# Antibody substitutions at the surface of an EthD domain-containing protein

The target is an EthD domain-containing protein from Actinomycetes, and the binder is an antibody Fv made of a heavy and a light variable domain.

Target sequence: MTILYGTPTDPAAFREYYMQTHVPLARKMTGLTGWNLQWTDGNPDWILVAELYAEDKAAMDAVLASPEGRAASADLDNFVTGGVVFLTGEEEQVALS

Starting antibody: VH: QVQLQESGPGLVKPSETLSLTCTVSGFPVTSAPQHWVRQAPGKGLEWLGVIFRNGATNYNTPFTSRLTISVDTSKNQFSLKLSSVTAADTAVYYCARSNGIPLAHWGQGTLVTVSS VL: EIVLTQSPDFQSVTPKEKVTITCRASQSVFLFLHWYQQKPDQSPKLLIKHADELESGIPSRFSGSGSGTDFTLTINSLEAEDAATYYCQQRISNISTFGQGTKLEIK

Predicted starting complex, target first:
Amino acid sequence: MTILYGTPTDPAAFREYYMQTHVPLARKMTGLTGWNLQWTDGNPDWILVAELYAEDKAAMDAVLASPEGRAASADLDNFVTGGVVFLTGEEEQVALS
Amino acid sequence: QVQLQESGPGLVKPSETLSLTCTVSGFPVTSAPQHWVRQAPGKGLEWLGVIFRNGATNYNTPFTSRLTISVDTSKNQFSLKLSSVTAADTAVYYCARSNGIPLAHWGQGTLVTVSS
Amino acid sequence: EIVLTQSPDFQSVTPKEKVTITCRASQSVFLFLHWYQQKPDQSPKLLIKHADELESGIPSRFSGSGSGTDFTLTINSLEAEDAATYYCQQRISNISTFGQGTKLEIK
């Protein structure tokens, strides 16, 4: 699952809250197999791309429906001012040699 | 307490521009995303668009060429302009504020009739 | 576009009954589904946020459930004041949508 965070009114405050408060809260979720963050390089529309991984769609849905997943989702109200987009899809790995 | 109040002309002629203002009380207009939603008589709710705290806007697809949402921080207001209106644009127009994701606060609504 | 389909469109109900309204999304919205109540000639009022979280000041007879594509609003002992139109809304993408509405009338 990919989460696109829109550029907020105060980028420094967003980053501070996300790393210091949101990440510790969201780390209480169990059932993820991976979680990556990409802070964009001055993109006017997007500040952060988060990639969350679970074994399958059912596992991801269960993580998000858990008490910890709902708490993480509710926390977005505290720092997301530029909007948020959630994307799901099948990931294809391209073999590199 | 957060209060939102729509204002503007109740009657607009076809092909003209519908213009509405929402006055925000209780907190700065730039402290949260601000939305416009409309409801044609006897119909359901239709989301029109949002202006974010940073001034970025998102418009519902049918309105991308006709809709402008803007903010006036000195008056603590945000506004709607919808160009080239027809009778299909007759509706009650609501301004609303999101508290993160849900629309927690709504204005009382104002009816705009498009008629010659 | 994410289409939300509510069921039923209309229901005539008796006080004290349990009432169930459904909302089905054309694709997963996870928990980002919200319920609103609109009484005649009034603005919409937020009831349930994030599928199942009761908004402050809303009576406990209202509850929400579901995730993904299938969501339910329940009124667990209908009162006459609950006669209204109910809407679901998704806000997972940059473009929000509402369901078509479910009107409840008291017999």

The modelled site on the target combines helical residues (L64, R70, S73, A74, L76, D77 and N78), strand residues (M1, V84 and F86) and loop residues (T9, V80 to G83, and T88). Numbering runs sequentially along each chain and follows no antibody convention. All structures and outcomes described here are computational predictions, untested by experiment.

## CDR-L1 and CDR-H3

The light L31->N variant is predicted to bind the target worse than the starting antibody, which remains the current lead. A hydrophobic side chain in CDR-L1 becomes a polar amide of similar size. Neither antibody can be placed reliably on the target, so no contact accounts for the difference.

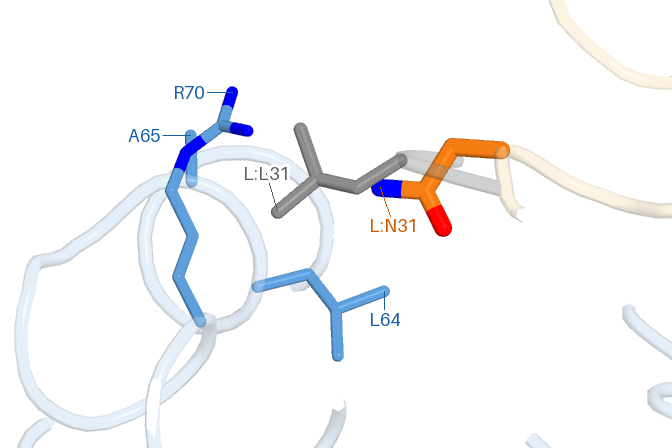
Light L31->N is shown with target L64, A65 and R70, the old side chain in gray, the new in orange and target residues in blue. These views use one predicted model apiece and draw its polar contacts as dashes; only those that persist from model to model count as bonds in the text.

With light F30->Y, the antibody is expected to grip the target worse than the lead. The substitution adds only a hydroxyl to an aromatic ring in CDR-L1. The extra polarity may be unwelcome, but the binding geometry is uncertain in both designs, and phenylalanine stays.

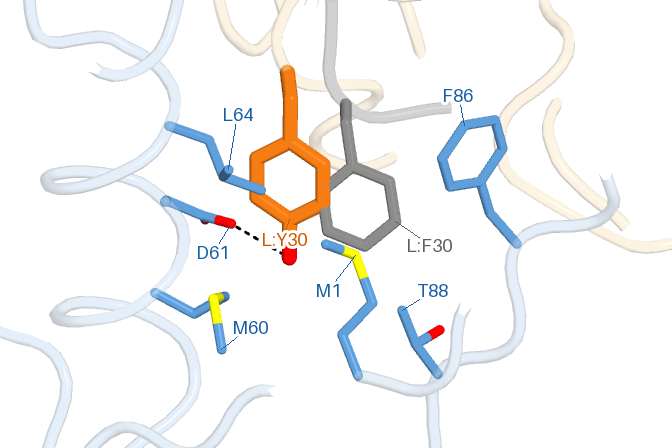
Light F30->Y is shown with target M1, M60, D61, L64, F86 and T88.

Following heavy G100->Y and light F32->V, the antibody is predicted to bind less tightly. CDR-H3 gains a bulky ring in place of a flexible glycine, while CDR-L1 loses one. The two effects cannot be separated, no dependable complex emerges, and neither substitution is kept.

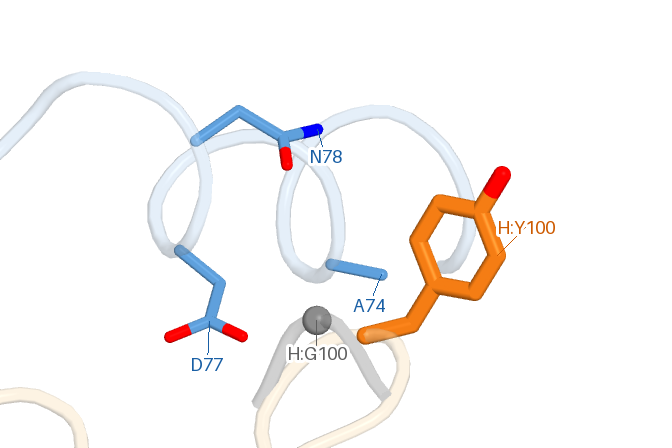
Heavy G100->Y is shown with target A74, D77 and N78, the old binder laid onto the new pose.

The next substitution is heavy I101->M, and the computed outcome is a large improvement. The antibody now adopts a well-defined position, in which heavy M101 of CDR-H3 lies against target L76 and D77 and hydrogen-bonds to D77 through its backbone. Isoleucine branches close to the main chain, whereas methionine is unbranched and flexible. It may therefore reach the target leucine while letting the backbone approach the aspartate. This design becomes the current lead.

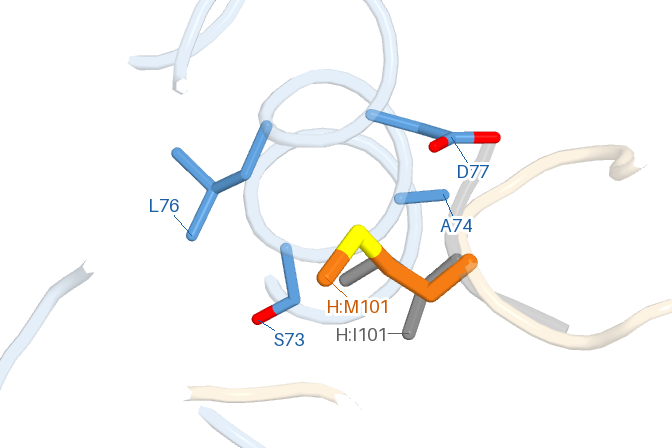
Heavy I101->M is shown with target S73, A74, L76 and D77, the old binder superposed on the new pose.

## The target's T81 loop and helical face

The variant combining heavy F52->V and light N94->K is predicted to bind better. In CDR-H2, the smaller valine rests on target T81 as phenylalanine does. In CDR-L3, asparagine only grazes target T81 to G83, whereas the longer lysine settles against G82.

Elsewhere, heavy R53 meets target N78, heavy N54 meets target A13, and heavy T57 forms a backbone hydrogen bond to target T9, while light H50 eases away from target A74. Neither substitution can be credited alone, and both pass into the new lead.

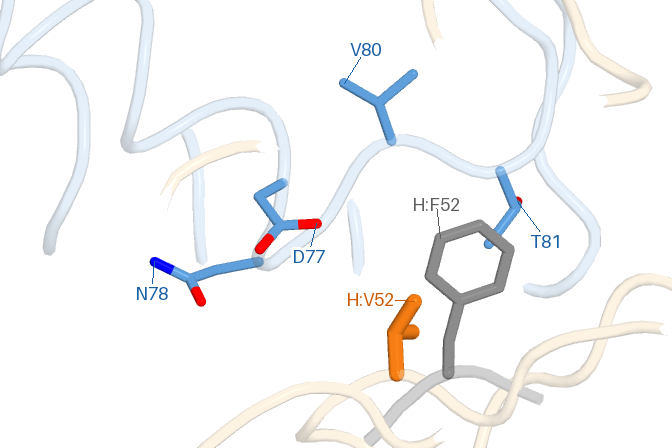
Heavy F52->V is shown with target D77, N78, V80 and T81.

With heavy V52->H and heavy M101->K, the modelled grip is about the same as the lead's. Histidine keeps the contact with target T81, and lysine keeps those with target L76 and D77, including the backbone hydrogen bond. Heavy R53 gains a hydrogen bond to target N78, and light F30 and F32 reach target M1 and L76, respectively. Against this, heavy N54 and T57 lose their partners, and light I92 leaves target F86. An even result can conceal opposing effects. The lead is unchanged.

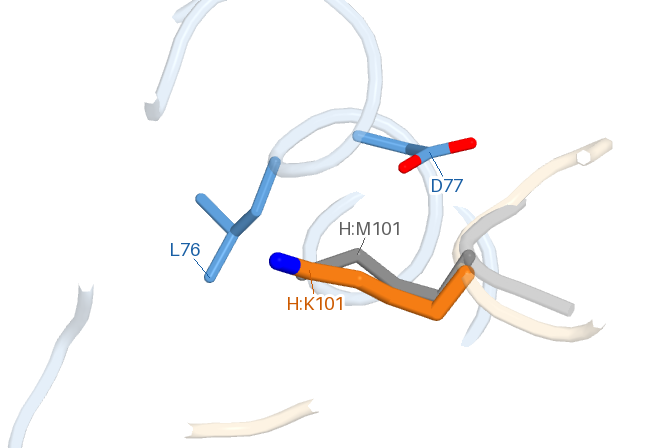
Heavy M101->K is shown with target L76 and D77.

Following light E53->H, the antibody is expected to bind about as tightly as the current lead. The CDR-L2 glutamate lies against target R70 and forms a salt bridge with it, while histidine preserves only the packing. This charge pair therefore seems to contribute little, as is common at protein surfaces. The lead retains glutamate.

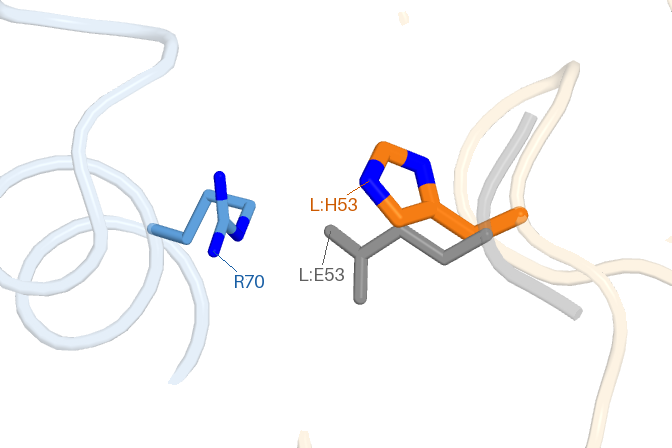
Light E53->H is shown with target R70.

## The loops facing target D77 and T9

Another design introduces heavy G100->W, and the predicted result is a steep decline. In the lead, this CDR-H3 glycine hydrogen-bonds to target D77 through its backbone. With tryptophan, the antibody has no reliable placement. A backbone so close to the target helix probably leaves too little room for an indole ring, and glycine is retained.

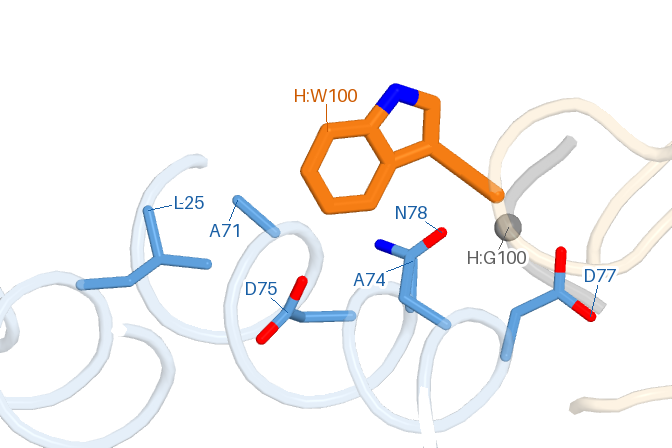
Heavy G100->W is shown with target L25, A71, A74, D75, D77 and N78.

The heavy A56->Y variant is predicted to bind far worse. Alanine in CDR-H2 only brushes target T9, D10 and T81, whereas tyrosine presses against T9 and D10. Heavy R53 gains a hydrogen bond to target N78, but heavy T57 loses its backbone bond to T9 and heavy N54 leaves target A13. The ring may displace the loop, although these contacts do not fully explain so large a penalty. Alanine stays.

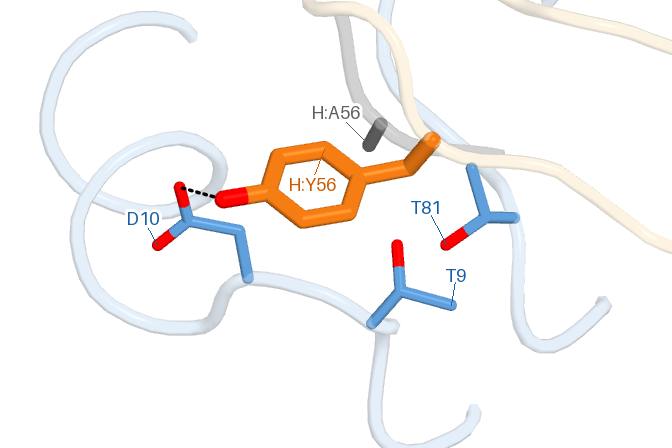
Heavy A56->Y is shown with target T9, D10 and T81.

With heavy P33->H, the computed grip is much weaker. The CDR-H1 proline sits against target D77, and its replacement leaves the complex poorly defined. Proline is compact and restrains the backbone, so a larger polar ring could either crowd the aspartate or loosen the loop. The substitution is not kept.

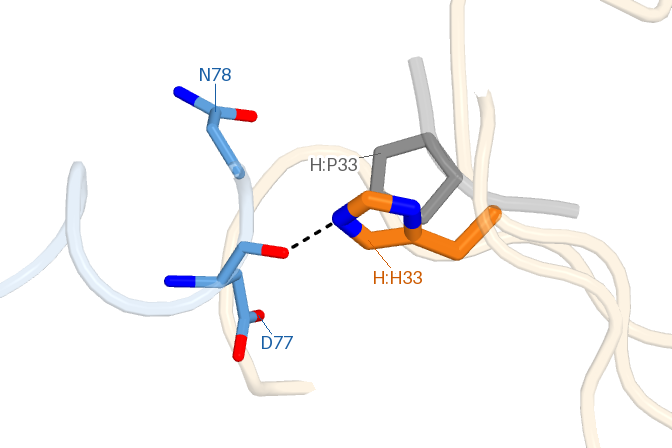
Heavy P33->H is shown with target D77 and N78.

Following heavy P33->K and light F32->W, the antibody is predicted to bind far less tightly. In the lead, the proline touches target D77, and light F32 lies against target S73 and F86. The variant has no dependable binding geometry, even though lysine could in principle pair with the aspartate. Losing proline may be enough, as the preceding design suggests, but the larger light-chain ring could also contribute. Both are set aside.

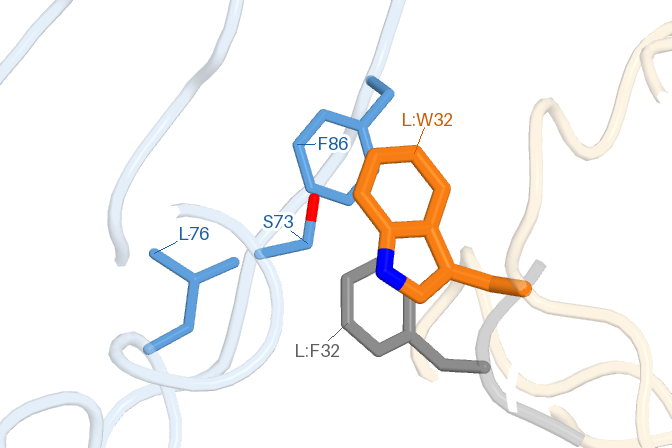
Light F32->W is shown with target S73, L76 and F86.

Heavy M101->K is next made on its own, and the outcome is a large decline in predicted binding. Like methionine, lysine contacts target L76 and D77 and keeps the backbone hydrogen bond, so the contacts do not explain the loss. One possibility is the cost of partly burying a charge beside the target leucine. Methionine stays, and the even result of the earlier pairing suggests that heavy V52->H compensates for lysine there.

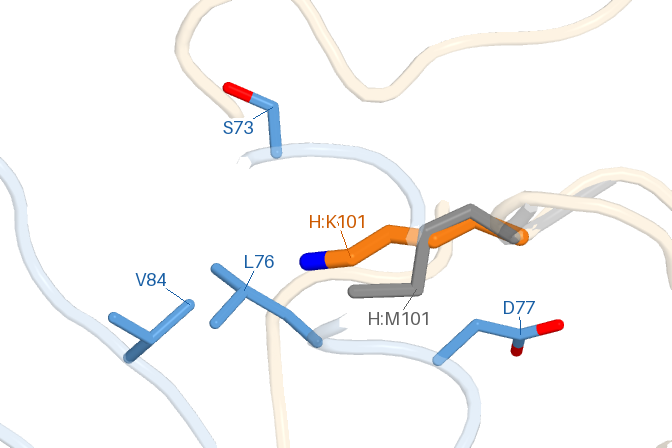
Heavy M101->K is shown with target S73, L76, D77 and V84.

## CDR-H3 and CDR-L2 beside target A74

The variant carrying heavy S98->R and light H50->M is expected to bind far worse. In the lead, the CDR-H3 serine hydrogen-bonds to target D77, while the CDR-L2 histidine scarcely reaches target A74. The variant cannot be positioned with confidence. Arginine may be too long for the serine's place despite its complementary charge, but its effect is not isolated from that of methionine. Neither is carried forward.

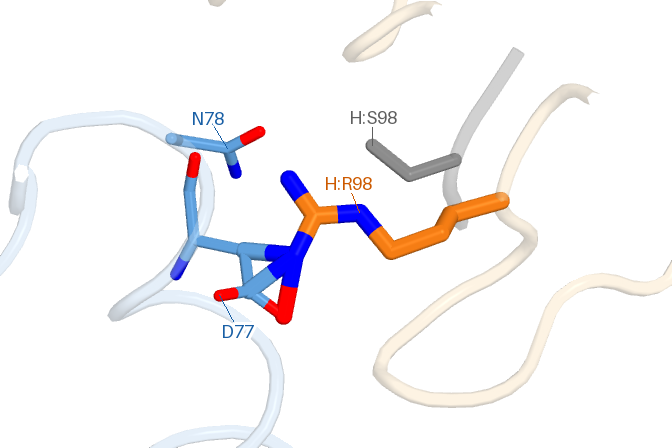
Heavy S98->R is shown with target D77 and N78.

With light H50->F, the antibody is predicted to hold the target about as well as the lead. Phenylalanine makes fuller contact with target A74, a reasonable match for that methyl group, and light F32 gains contact with target L76. The added nonpolar packing brings no clear benefit, so histidine remains.

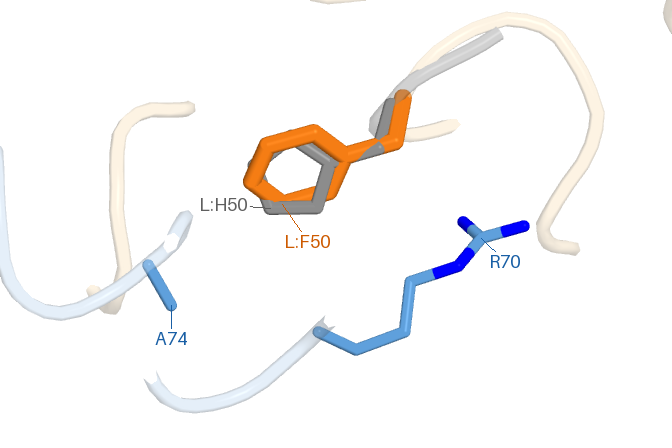
Light H50->F is shown with target R70 and A74.

Following heavy G100->D, the modelled antibody binds far less tightly. The backbone hydrogen bond to target D77 survives, and the new side chain touches target A74, but it also brings a negative charge near D77. Repulsion may contribute. Since tryptophan also fares badly, as does the paired design containing tyrosine, the broader inference is that this position is best left without a side chain. The lead keeps glycine.

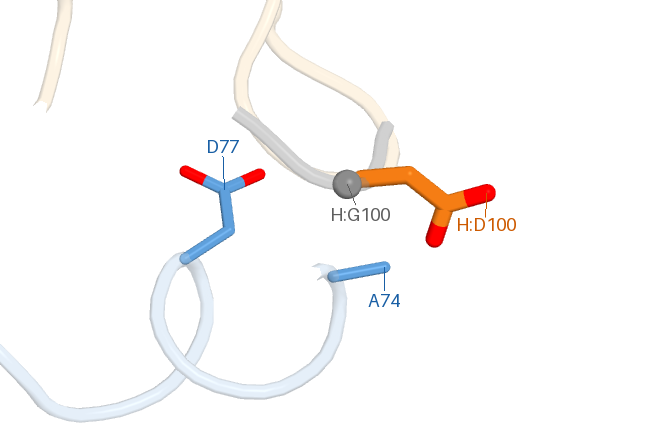
Heavy G100->D is shown with target A74 and D77.

## The heavy chain from target D77 to T81

Heavy V52->H is now made alone, and the predicted outcome is an improvement. Histidine lies against target T81 as valine does, and the differences appear around it. Heavy R53 hydrogen-bonds to target N78, heavy A56 closes onto T81, and light F30 reaches target M1, while heavy N54 and T57 release target A13 and T9. A polar ring may suit the threonine's surroundings and seat CDR-H2 more favorably. The result agrees with the compensation inferred earlier, and this design becomes the current lead.

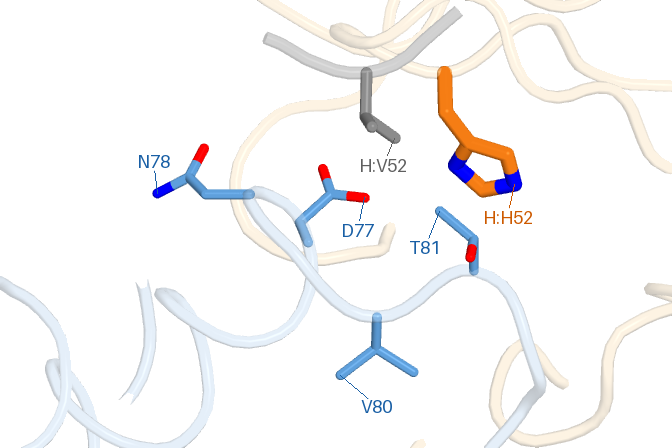
Heavy V52->H is shown with target D77, N78, V80 and T81.

The variant with heavy H52->V and heavy S98->N is predicted to bind far worse. The lead's histidine touches target T81 and its serine bonds to target D77, whereas the variant has no well-defined placement. Because the previous lead forms a defined complex with valine and differs from this design only at heavy position 98, asparagine is the likely cause. Its amide can donate hydrogen bonds, but probably lacks the fit of serine's short hydroxyl. The lead stands.

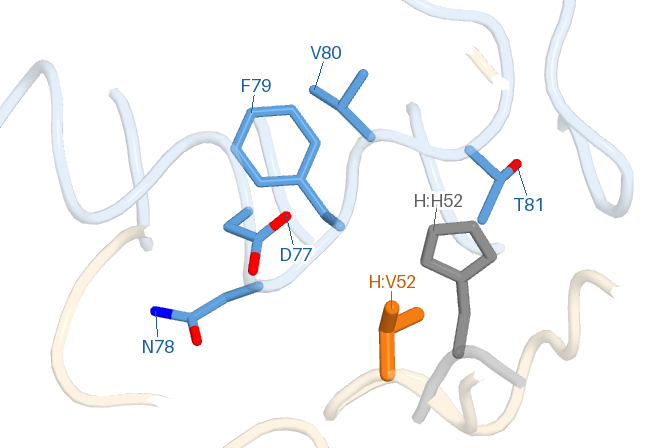
Heavy H52->V is shown with target D77, N78, F79, V80 and T81.

## The interface as a whole

The best design of the series differs from the start by heavy F52->H, heavy I101->M and light N94->K. It is predicted to bind far better than the starting antibody, through a confidently modelled interface.

Its sequence is: VH: QVQLQESGPGLVKPSETLSLTCTVSGFPVTSAPQHWVRQAPGKGLEWLGVIHRNGATNYNTPFTSRLTISVDTSKNQFSLKLSSVTAADTAVYYCARSNGMPLAHWGQGTLVTVSS VL: EIVLTQSPDFQSVTPKEKVTITCRASQSVFLFLHWYQQKPDQSPKLLIKHADELESGIPSRFSGSGSGTDFTLTINSLEAEDAATYYCQQRISKISTFGQGTKLEIK

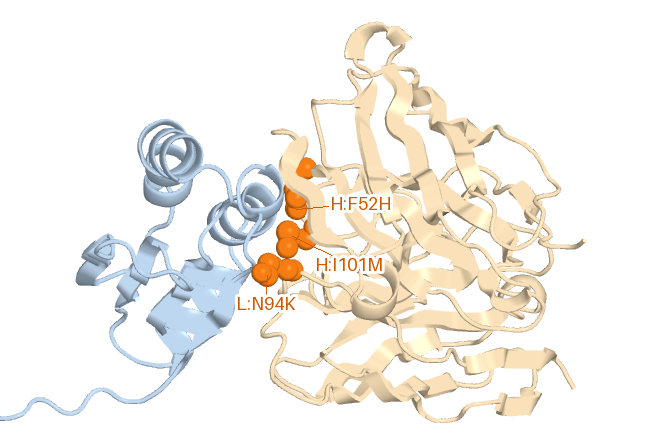
The whole complex is shown with the target in pale blue, the binder in pale orange and the side chains that differ from the start as orange spheres.

The predictions favor a binder that closely surrounds target D77. Heavy P33 supplies compact packing, heavy S98 a short hydrogen-bonding side chain, heavy G100 an unobstructed backbone, and light R91 a salt bridge. Heavy position 101 is best served by flexible, uncharged methionine, which also covers target L76.

At target T81, the favored arrangement is histidine at heavy position 52 and a small residue at heavy position 56. Heavy N58 bonds to the T81 backbone, heavy R53 to target N78, and light K94, never assessed alone, rests on target G82. The light chain covers the nonpolar surface with phenylalanines, F30 on target M1, L64 and F86 and F32 on target S73, L76 and F86, while light I92 pairs backbone to backbone with target V84. Light D52 and E53 form salt bridges with target R70, although light position 53 tolerates histidine, just as light position 50 tolerates phenylalanine.

The predictions disfavor larger side chains at heavy positions 33, 56, 98 and 100, and an acidic residue at heavy position 100. No design that adds a positive charge beside target D77 improves computed binding, which suggests that close fit matters more there than additional charge.